The binder covers a patch on a bacterial response regulator transcription factor, made up of one face of a helix near the N-terminus and the loops beside it. Acidic residues sit at one end of that helix, a tyrosine and a lysine lie further along, and a largely hydrophobic stretch from later in the chain runs alongside.

Target sequence: MDSNPVSNPRILVVLEDDSLFAILSYKLERQGFQVSRASDGIQALERMEQQYFELLLIDILIQKLDGFQVMREIQQREQVQEPGAMVVISAREDEDDILSAFRLGCVDYVTIPFSINVLIARLYNALKHVQHSPVRTG

Starting binder, a nanobody: QVQLVESGGGLVQSGDSLRLSCTASGRTSDIDAIGWYRQAPGKRRELVADIPGEGETYYADSVKGRFTISRDNTKDTVYLQMNSLKPEDTAVYYCNAFILSTMTHYWGKGTQVTVSS

Co-folded model of the target and the binder:
Amino acid sequence: MDSNPVSNPRILVVLEDDSLFAILSYKLERQGFQVSRASDGIQALERMEQQYFELLLIDILIQKLDGFQVMREIQQREQVQEPGAMVVISAREDEDDILSAFRLGCVDYVTIPFSINVLIARLYNALKHVQHSPVRTG
Amino acid sequence: QVQLVESGGGLVQSGDSLRLSCTASGRTSDIDAIGWYRQAPGKRRELVADIPGEGETYYADSVKGRFTISRDNTKDTVYLQMNSLKPEDTAVYYCNAFILSTMTHYWGKGTQVTVSS
């Protein structure tokens, strides 16, 4: 049961691995998400300039602009529509990397490899934070 | 471990058809998705089609309606039927098996498909 007041929440998935994306996209669509993809950091920023996403799911290890650079650019570029929440998935598991992602505003960090069912649960948790803590912007 | 052997590539003319096959051996029960990637010169390797263990078959937008993937589970063989081939389909085609729990890809050696105009 989808309890989100936004029917069919929009998620931008920033992953280079086509096979992982295909599986994840299928499962997220079954959960009611509207899934968009970016395969590199520049494309991720372009997508976020074009529309608002309730969730950003982003790997650090992506081409052109890495995930840290993307998250930094979201904060700096006025034309980018900041997502409702950011969740990182990455093979980078060093404490410094994880702490840096949180300082840049992600709400969760999931290391690769991961359970898809656990990831989906974490995405719902991230979505609840957005819905229960409305954005306060001027 | 998974081993993949492809066959069926070749040189054809625009509008022709080809059928690729891939036979998987080893620990094939662990495979979460099996199918085909392709790589044209100077381009990244991209997923063309696959059959997941759960869910629907996947097709890249550029091949929908022209390519059909199918599986013969009795022989652990996956087929890619490629119809209405275009010069932009020219690439090395790789069989790929993906294991989700480890995020691991196994690759065949690849088979060349060349489509002349």

Residues are numbered sequentially along each chain, without an antibody numbering scheme. The structures here are all computed, so read every effect on binding as a prediction rather than a measurement.

At the outset, the nanobody's framework residues Tyr37 and Leu47 engage the target's Asp18 and Ser19. CDR2 reaches target Ala22, Tyr26 and Lys27, while CDR3 spans Asp17, Leu20, Ile23 and the stretch from Ile112 to Ile116. Each candidate is made from the running best and compared with it. Swaps always refer to the binder.

The first candidate is p.Ile99Val in CDR3, and predicted binding is much weaker. Ile99 has no stable contact with the target, yet with valine the complex cannot be modelled reliably. The contacts don't explain this, though the lost methylene may help support the loop.

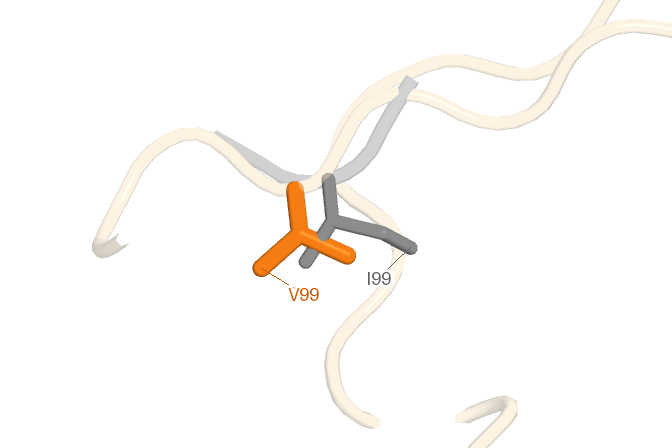
The p.Ile99Val site, with no target residue near enough to draw; close-ups show the old side chain in gray, the new in orange and target residues in blue. Dashes in these pictures mark polar contacts in a single prediction; a bond that most other predictions lack is treated as absent in the text.

The swap p.Asn96Met, at the base of CDR3, is expected to reduce affinity sharply. Asn96 only grazes target Ser19, and methionine leaves the binding geometry uncertain. A longer, nonpolar side chain may fit poorly beside that hydroxyl. The starting design remains the running best.

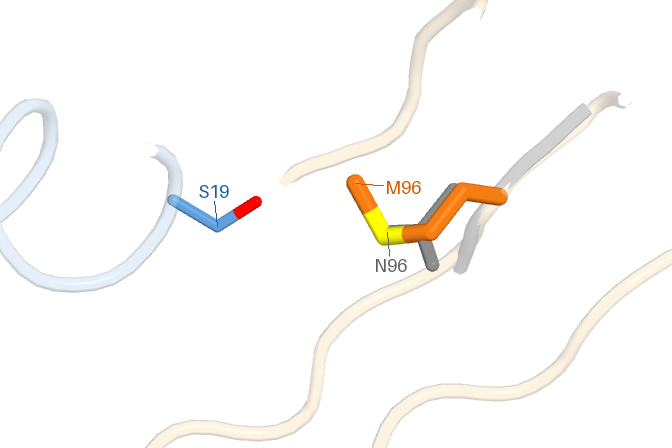
The p.Asn96Met swap beside target Ser19.

With p.Ala33Ser/p.Gly55Asp/p.Met103Thr, one swap in each CDR, predicted binding is stronger. Position 33 brushes target Ile23 both before and after, while position 55 gives up a faint contact with Tyr26. Thr103 keeps methionine's contacts with target Leu20 and Ile112 but no longer reaches Pro113 or Phe114.

Nearby, the binder's Leu100 gains packing against Ile23 and Phe114, and its Ser101 forms a backbone-to-backbone hydrogen bond with Phe114. A shorter residue at 103 might let CDR3 settle closer, but no single swap can take the credit. All three are carried forward in the new running best.

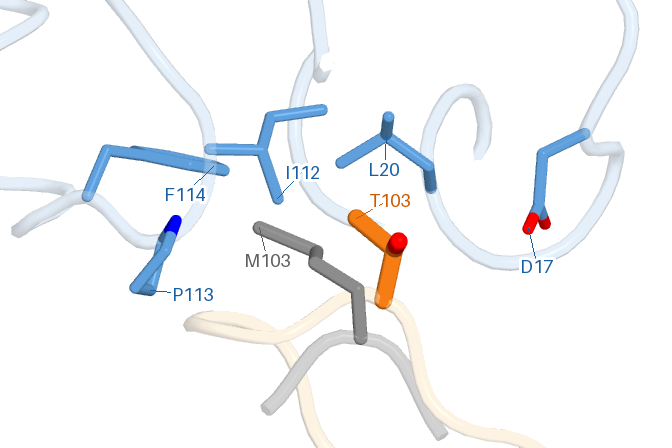
The p.Met103Thr swap among target Asp17, Leu20, Ile112, Pro113 and Phe114.

Next, p.Thr102Val in CDR3 is predicted to be very damaging. Thr102 only skims target Ile112 and Pro113, and valine makes no lasting contact. The binder's Ser33 and Pro52 gain contacts with Ile23 and Tyr26, but it loses the Ser101 backbone bond, Leu100's packing against Ile116, and the salt bridge from framework Arg44 to target Asp18. Valine is nearly the same shape as threonine, so the hydroxyl may be helping to hold the loop in position.

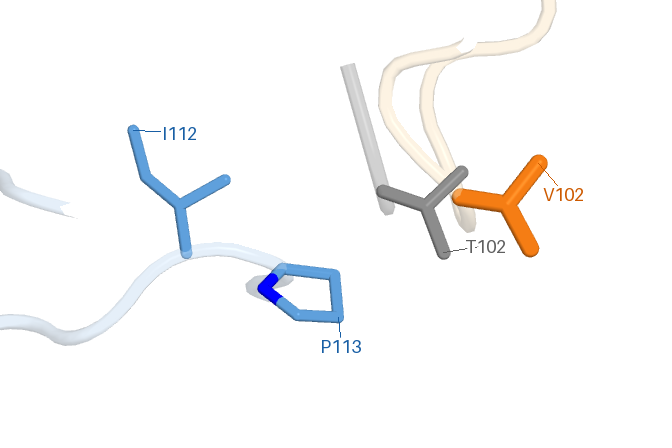
The p.Thr102Val swap next to target Ile112 and Pro113.

In CDR2, p.Gly53Asn is expected to enhance affinity. Neither residue makes a steady contact with the target, but the binder's Asp55 now rests against Tyr26 and forms a salt bridge with Lys27. Asparagine can adopt some of the turn conformations usually taken by glycine while being less flexible, so it may work by repositioning the loop. This candidate becomes the running best.

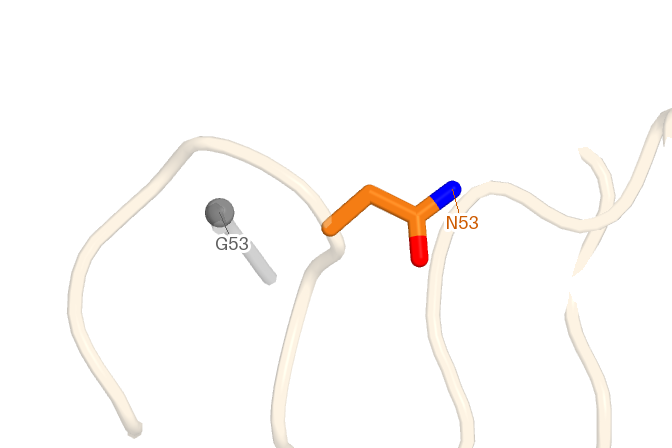
The p.Gly53Asn swap, with the old binder laid onto the new pose and no target residue within drawing range.

On this background p.Ile99Val comes up again, and predicted binding is weaker. The complex can be modelled this time, with neither side chain holding a contact to the target. Losses on both backgrounds suggest an indirect, structural role for Ile99, which stays.

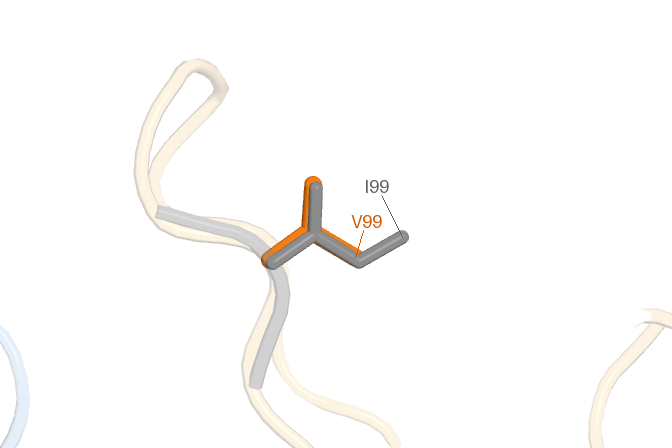
The p.Ile99Val site, with no target residue close enough to show.

The CDR2 swap p.Tyr58Val is expected to cut affinity substantially. Both side chains sit against target Ala22, so the contact partner alone does not account for the drop. A broad ring probably covers that small residue and its surroundings better than valine can.

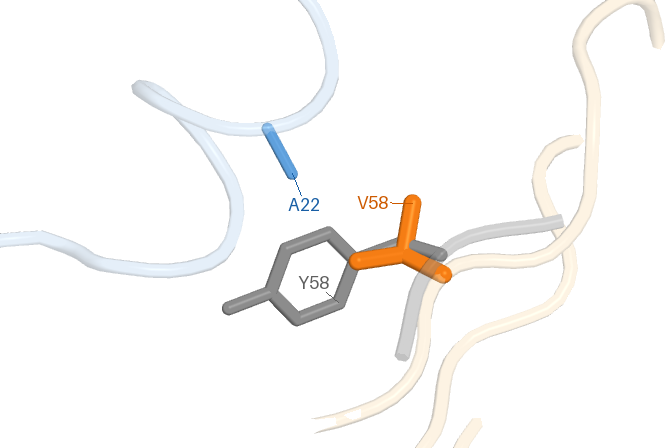
The p.Tyr58Val swap against target Ala22.

For p.Thr103Asp, predicted binding is far weaker. Thr103 lies against target Leu20 and Ile112, whereas the aspartate variant has no dependable placement. Methionine and threonine both offer some nonpolar surface here. A carboxylate would probably have to shed water beside hydrophobic residues, with the like charge of target Asp17 close by.

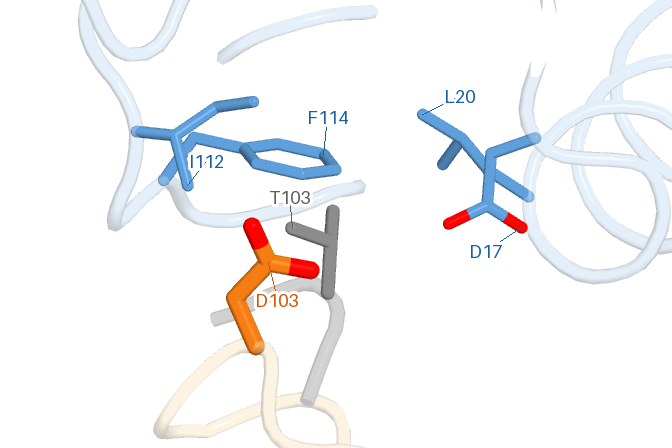
The p.Thr103Asp variant laid onto the earlier pose, with target Asp17, Leu20, Ile112 and Phe114.

The CDR3 combination p.Leu100Ile/p.Ser101Asp/p.His105Arg is predicted to be severely damaging. In the running best, Leu100 nestles against target Ile23, Phe114 and Ile116, Ser101 bonds to the Phe114 backbone, and His105 hydrogen-bonds to Asp17. The variant yields no trustworthy complex. Altered branching, a new negative charge or arginine's length could each interfere, and their effects cannot be separated.

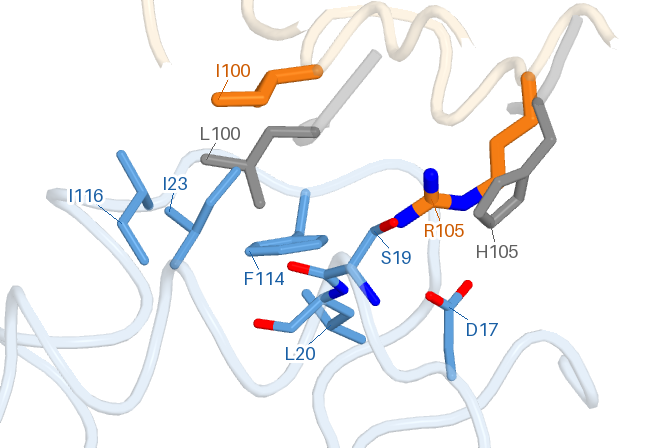
The p.Leu100Ile and p.His105Arg swaps laid onto the earlier pose, near target Asp17, Leu20, Ile23, Phe114 and Ile116.

Also in CDR3, p.Phe98His/p.Ser101Trp/p.Thr102Met is expected to reduce affinity greatly. Phe98 normally covers target Ser19, Leu20 and Ile23, and the variant's placement is too uncertain to assign new contacts. Histidine puts a more polar ring on a mostly hydrophobic surface, tryptophan adds bulk, and methionine removes the hydroxyl at 102. Any of these could contribute.

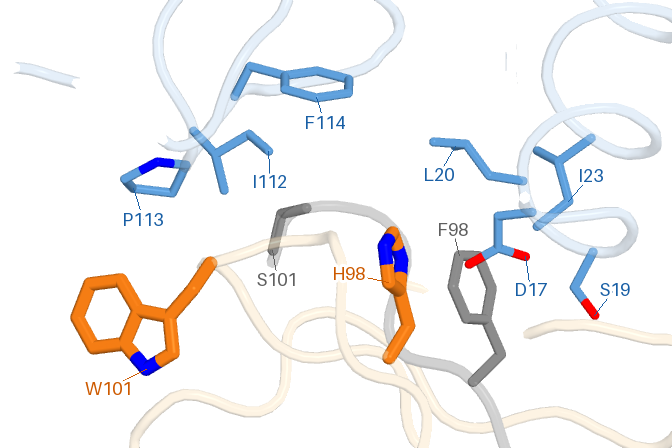
The p.Phe98His and p.Ser101Trp swaps near target Ser19, Leu20, Ile23, Pro113 and Phe114.

Back in CDR2, p.Pro52Phe is predicted to be advantageous. Proline has no consistent contact, while phenylalanine reaches target Ile23 and Tyr26, and the binder's Glu56 gains a hydrogen bond to Tyr26. Asp55 loses both its Tyr26 contact and its Lys27 salt bridge. Burying more of the helix's nonpolar surface seems to outweigh those losses, and Phe52 joins the running best.

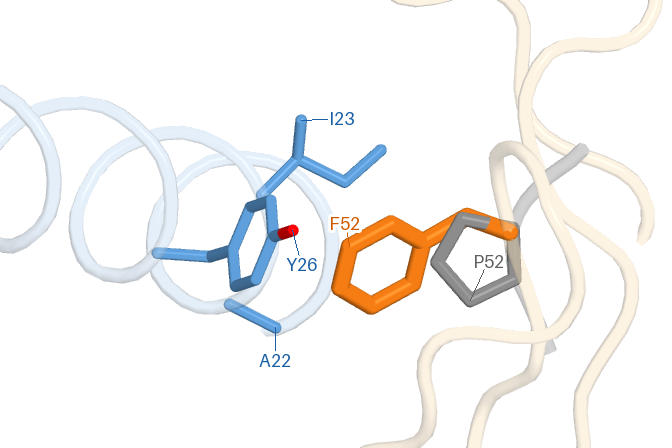
The p.Pro52Phe swap facing target Ala22, Ile23 and Tyr26.

A few residues along, p.Glu56Val leaves predicted binding about the same. Valine still leans on target Tyr26 but cannot make glutamate's hydrogen bond. That bond may add little, as is common where water competes for the same groups. The running best keeps Glu56.

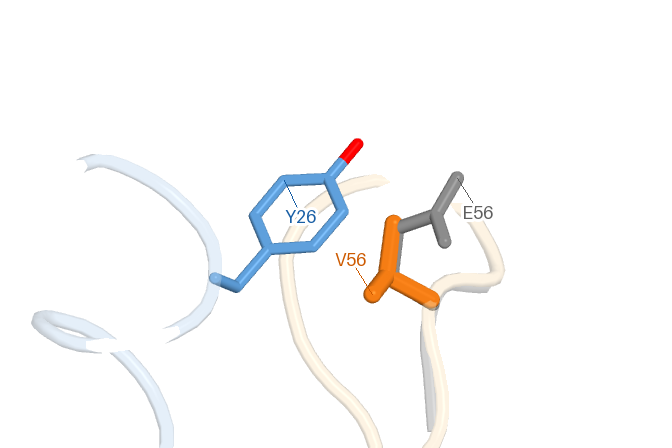
The p.Glu56Val swap alongside target Tyr26.

Predicted binding is much weaker with p.Leu100Glu in CDR3. Glutamate forms a salt bridge with target Lys27 and still touches Ile116, but gives up leucine's contacts with Ile23 and Phe114. The binder also loses the Ser101 backbone bond and Thr103's contact with Leu20. A new charge pair appears to be poor compensation for loosening this hydrophobic cluster.

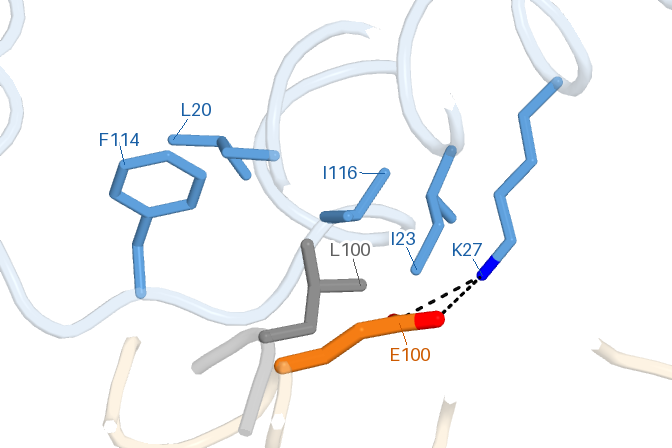
The p.Leu100Glu swap amid target Leu20, Ile23, Lys27, Phe114 and Ile116.

The CDR1 reversion p.Ser33Ala is predicted to be tolerated, with no clear change. Either residue makes only glancing contact with target Ile23. This suggests that the earlier triple swap owes its gain more to position 55 or 103, although the background now differs. Ser33 is retained.

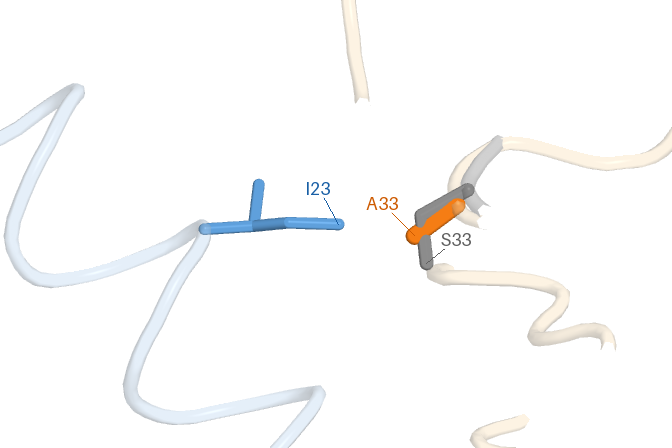
The p.Ser33Ala swap near target Ile23.

At the far end of CDR3, p.His105Leu is expected to reduce affinity steeply. Histidine hydrogen-bonds to target Asp17, which leucine's side chain cannot do, and no reliable complex emerges. The site probably needs a polar partner for that carboxylate. Since the earlier arginine came with other swaps, it is unclear whether another donor would serve.

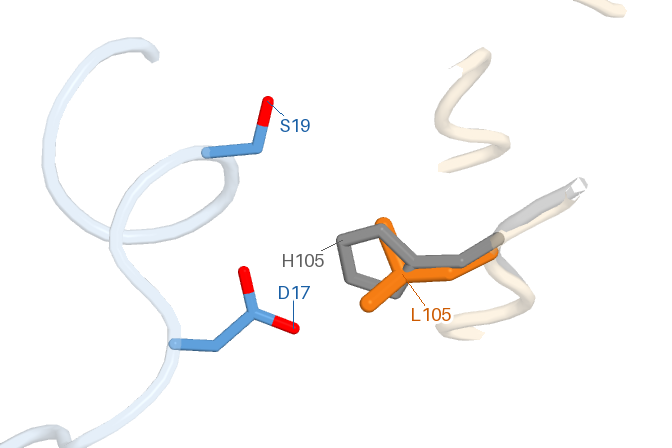
The p.His105Leu swap by target Asp17 and Ser19.

With p.Ser101Phe in CDR3, predicted binding is essentially unchanged. The backbone bond to target Phe114 survives, and the new ring lies against Pro113 and Phe114. The binder's Asn96 gains a hydrogen bond to Ser19, while Leu100 loses touch with Phe114, so gains and losses may cancel. Bulk alone seems acceptable at 101, but the running best keeps serine.

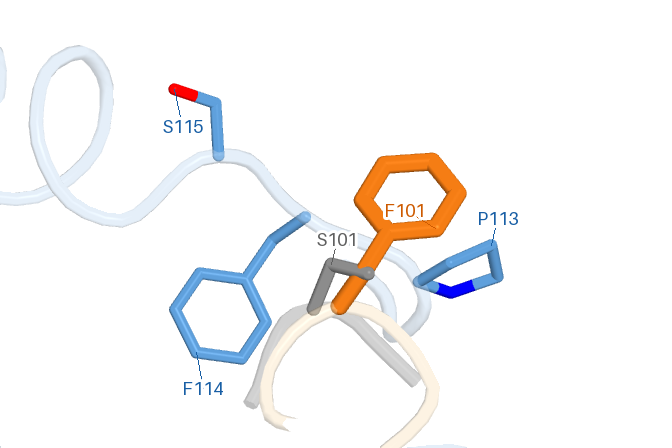
The p.Ser101Phe swap beside target Pro113, Phe114 and Ser115.

The best design overall is p.Ala33Ser/p.Pro52Phe/p.Gly53Asn/p.Gly55Asp/p.Met103Thr. Its predicted binding is much stronger than the starting nanobody's, and its interface is modelled with confidence.

Final sequence: QVQLVESGGGLVQSGDSLRLSCTASGRTSDIDSIGWYRQAPGKRRELVADIFNEDETYYADSVKGRFTISRDNTKDTVYLQMNSLKPEDTAVYYCNAFILSTTTHYWGKGTQVTVSS

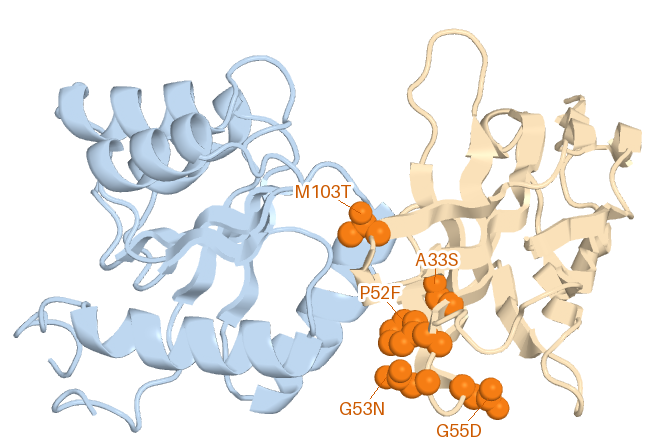
The whole final complex, with the target in pale blue, the binder in pale orange and side chains that differ from the start as orange spheres.

For this target, the predictions favor nonpolar coverage of the helix and the neighbouring stretch around Phe114. On the binder, that means aromatic rings at 52 and 58 for target Ile23, Tyr26 and Ala22, leucine at 100 for Ile23, Phe114 and Ile116, and an uncharged residue such as threonine at 103 for Leu20 and Ile112. Phe98 also sits centrally, though it is never swapped alone.

The modelled polar anchors are His105 to target Asp17, the backbone of position 101 to Phe114, and the untested framework residues Tyr37 and Leu47 at Asp18 and Ser19. Asn53, Asn96, Ile99 and Thr102 are favored despite little direct contact, while positions 33, 56 and 101 allow some variation. The predictions argue against acidic side chains at 100 or 103, a small residue at 58, and nonpolar replacements at 96, 102 or 105.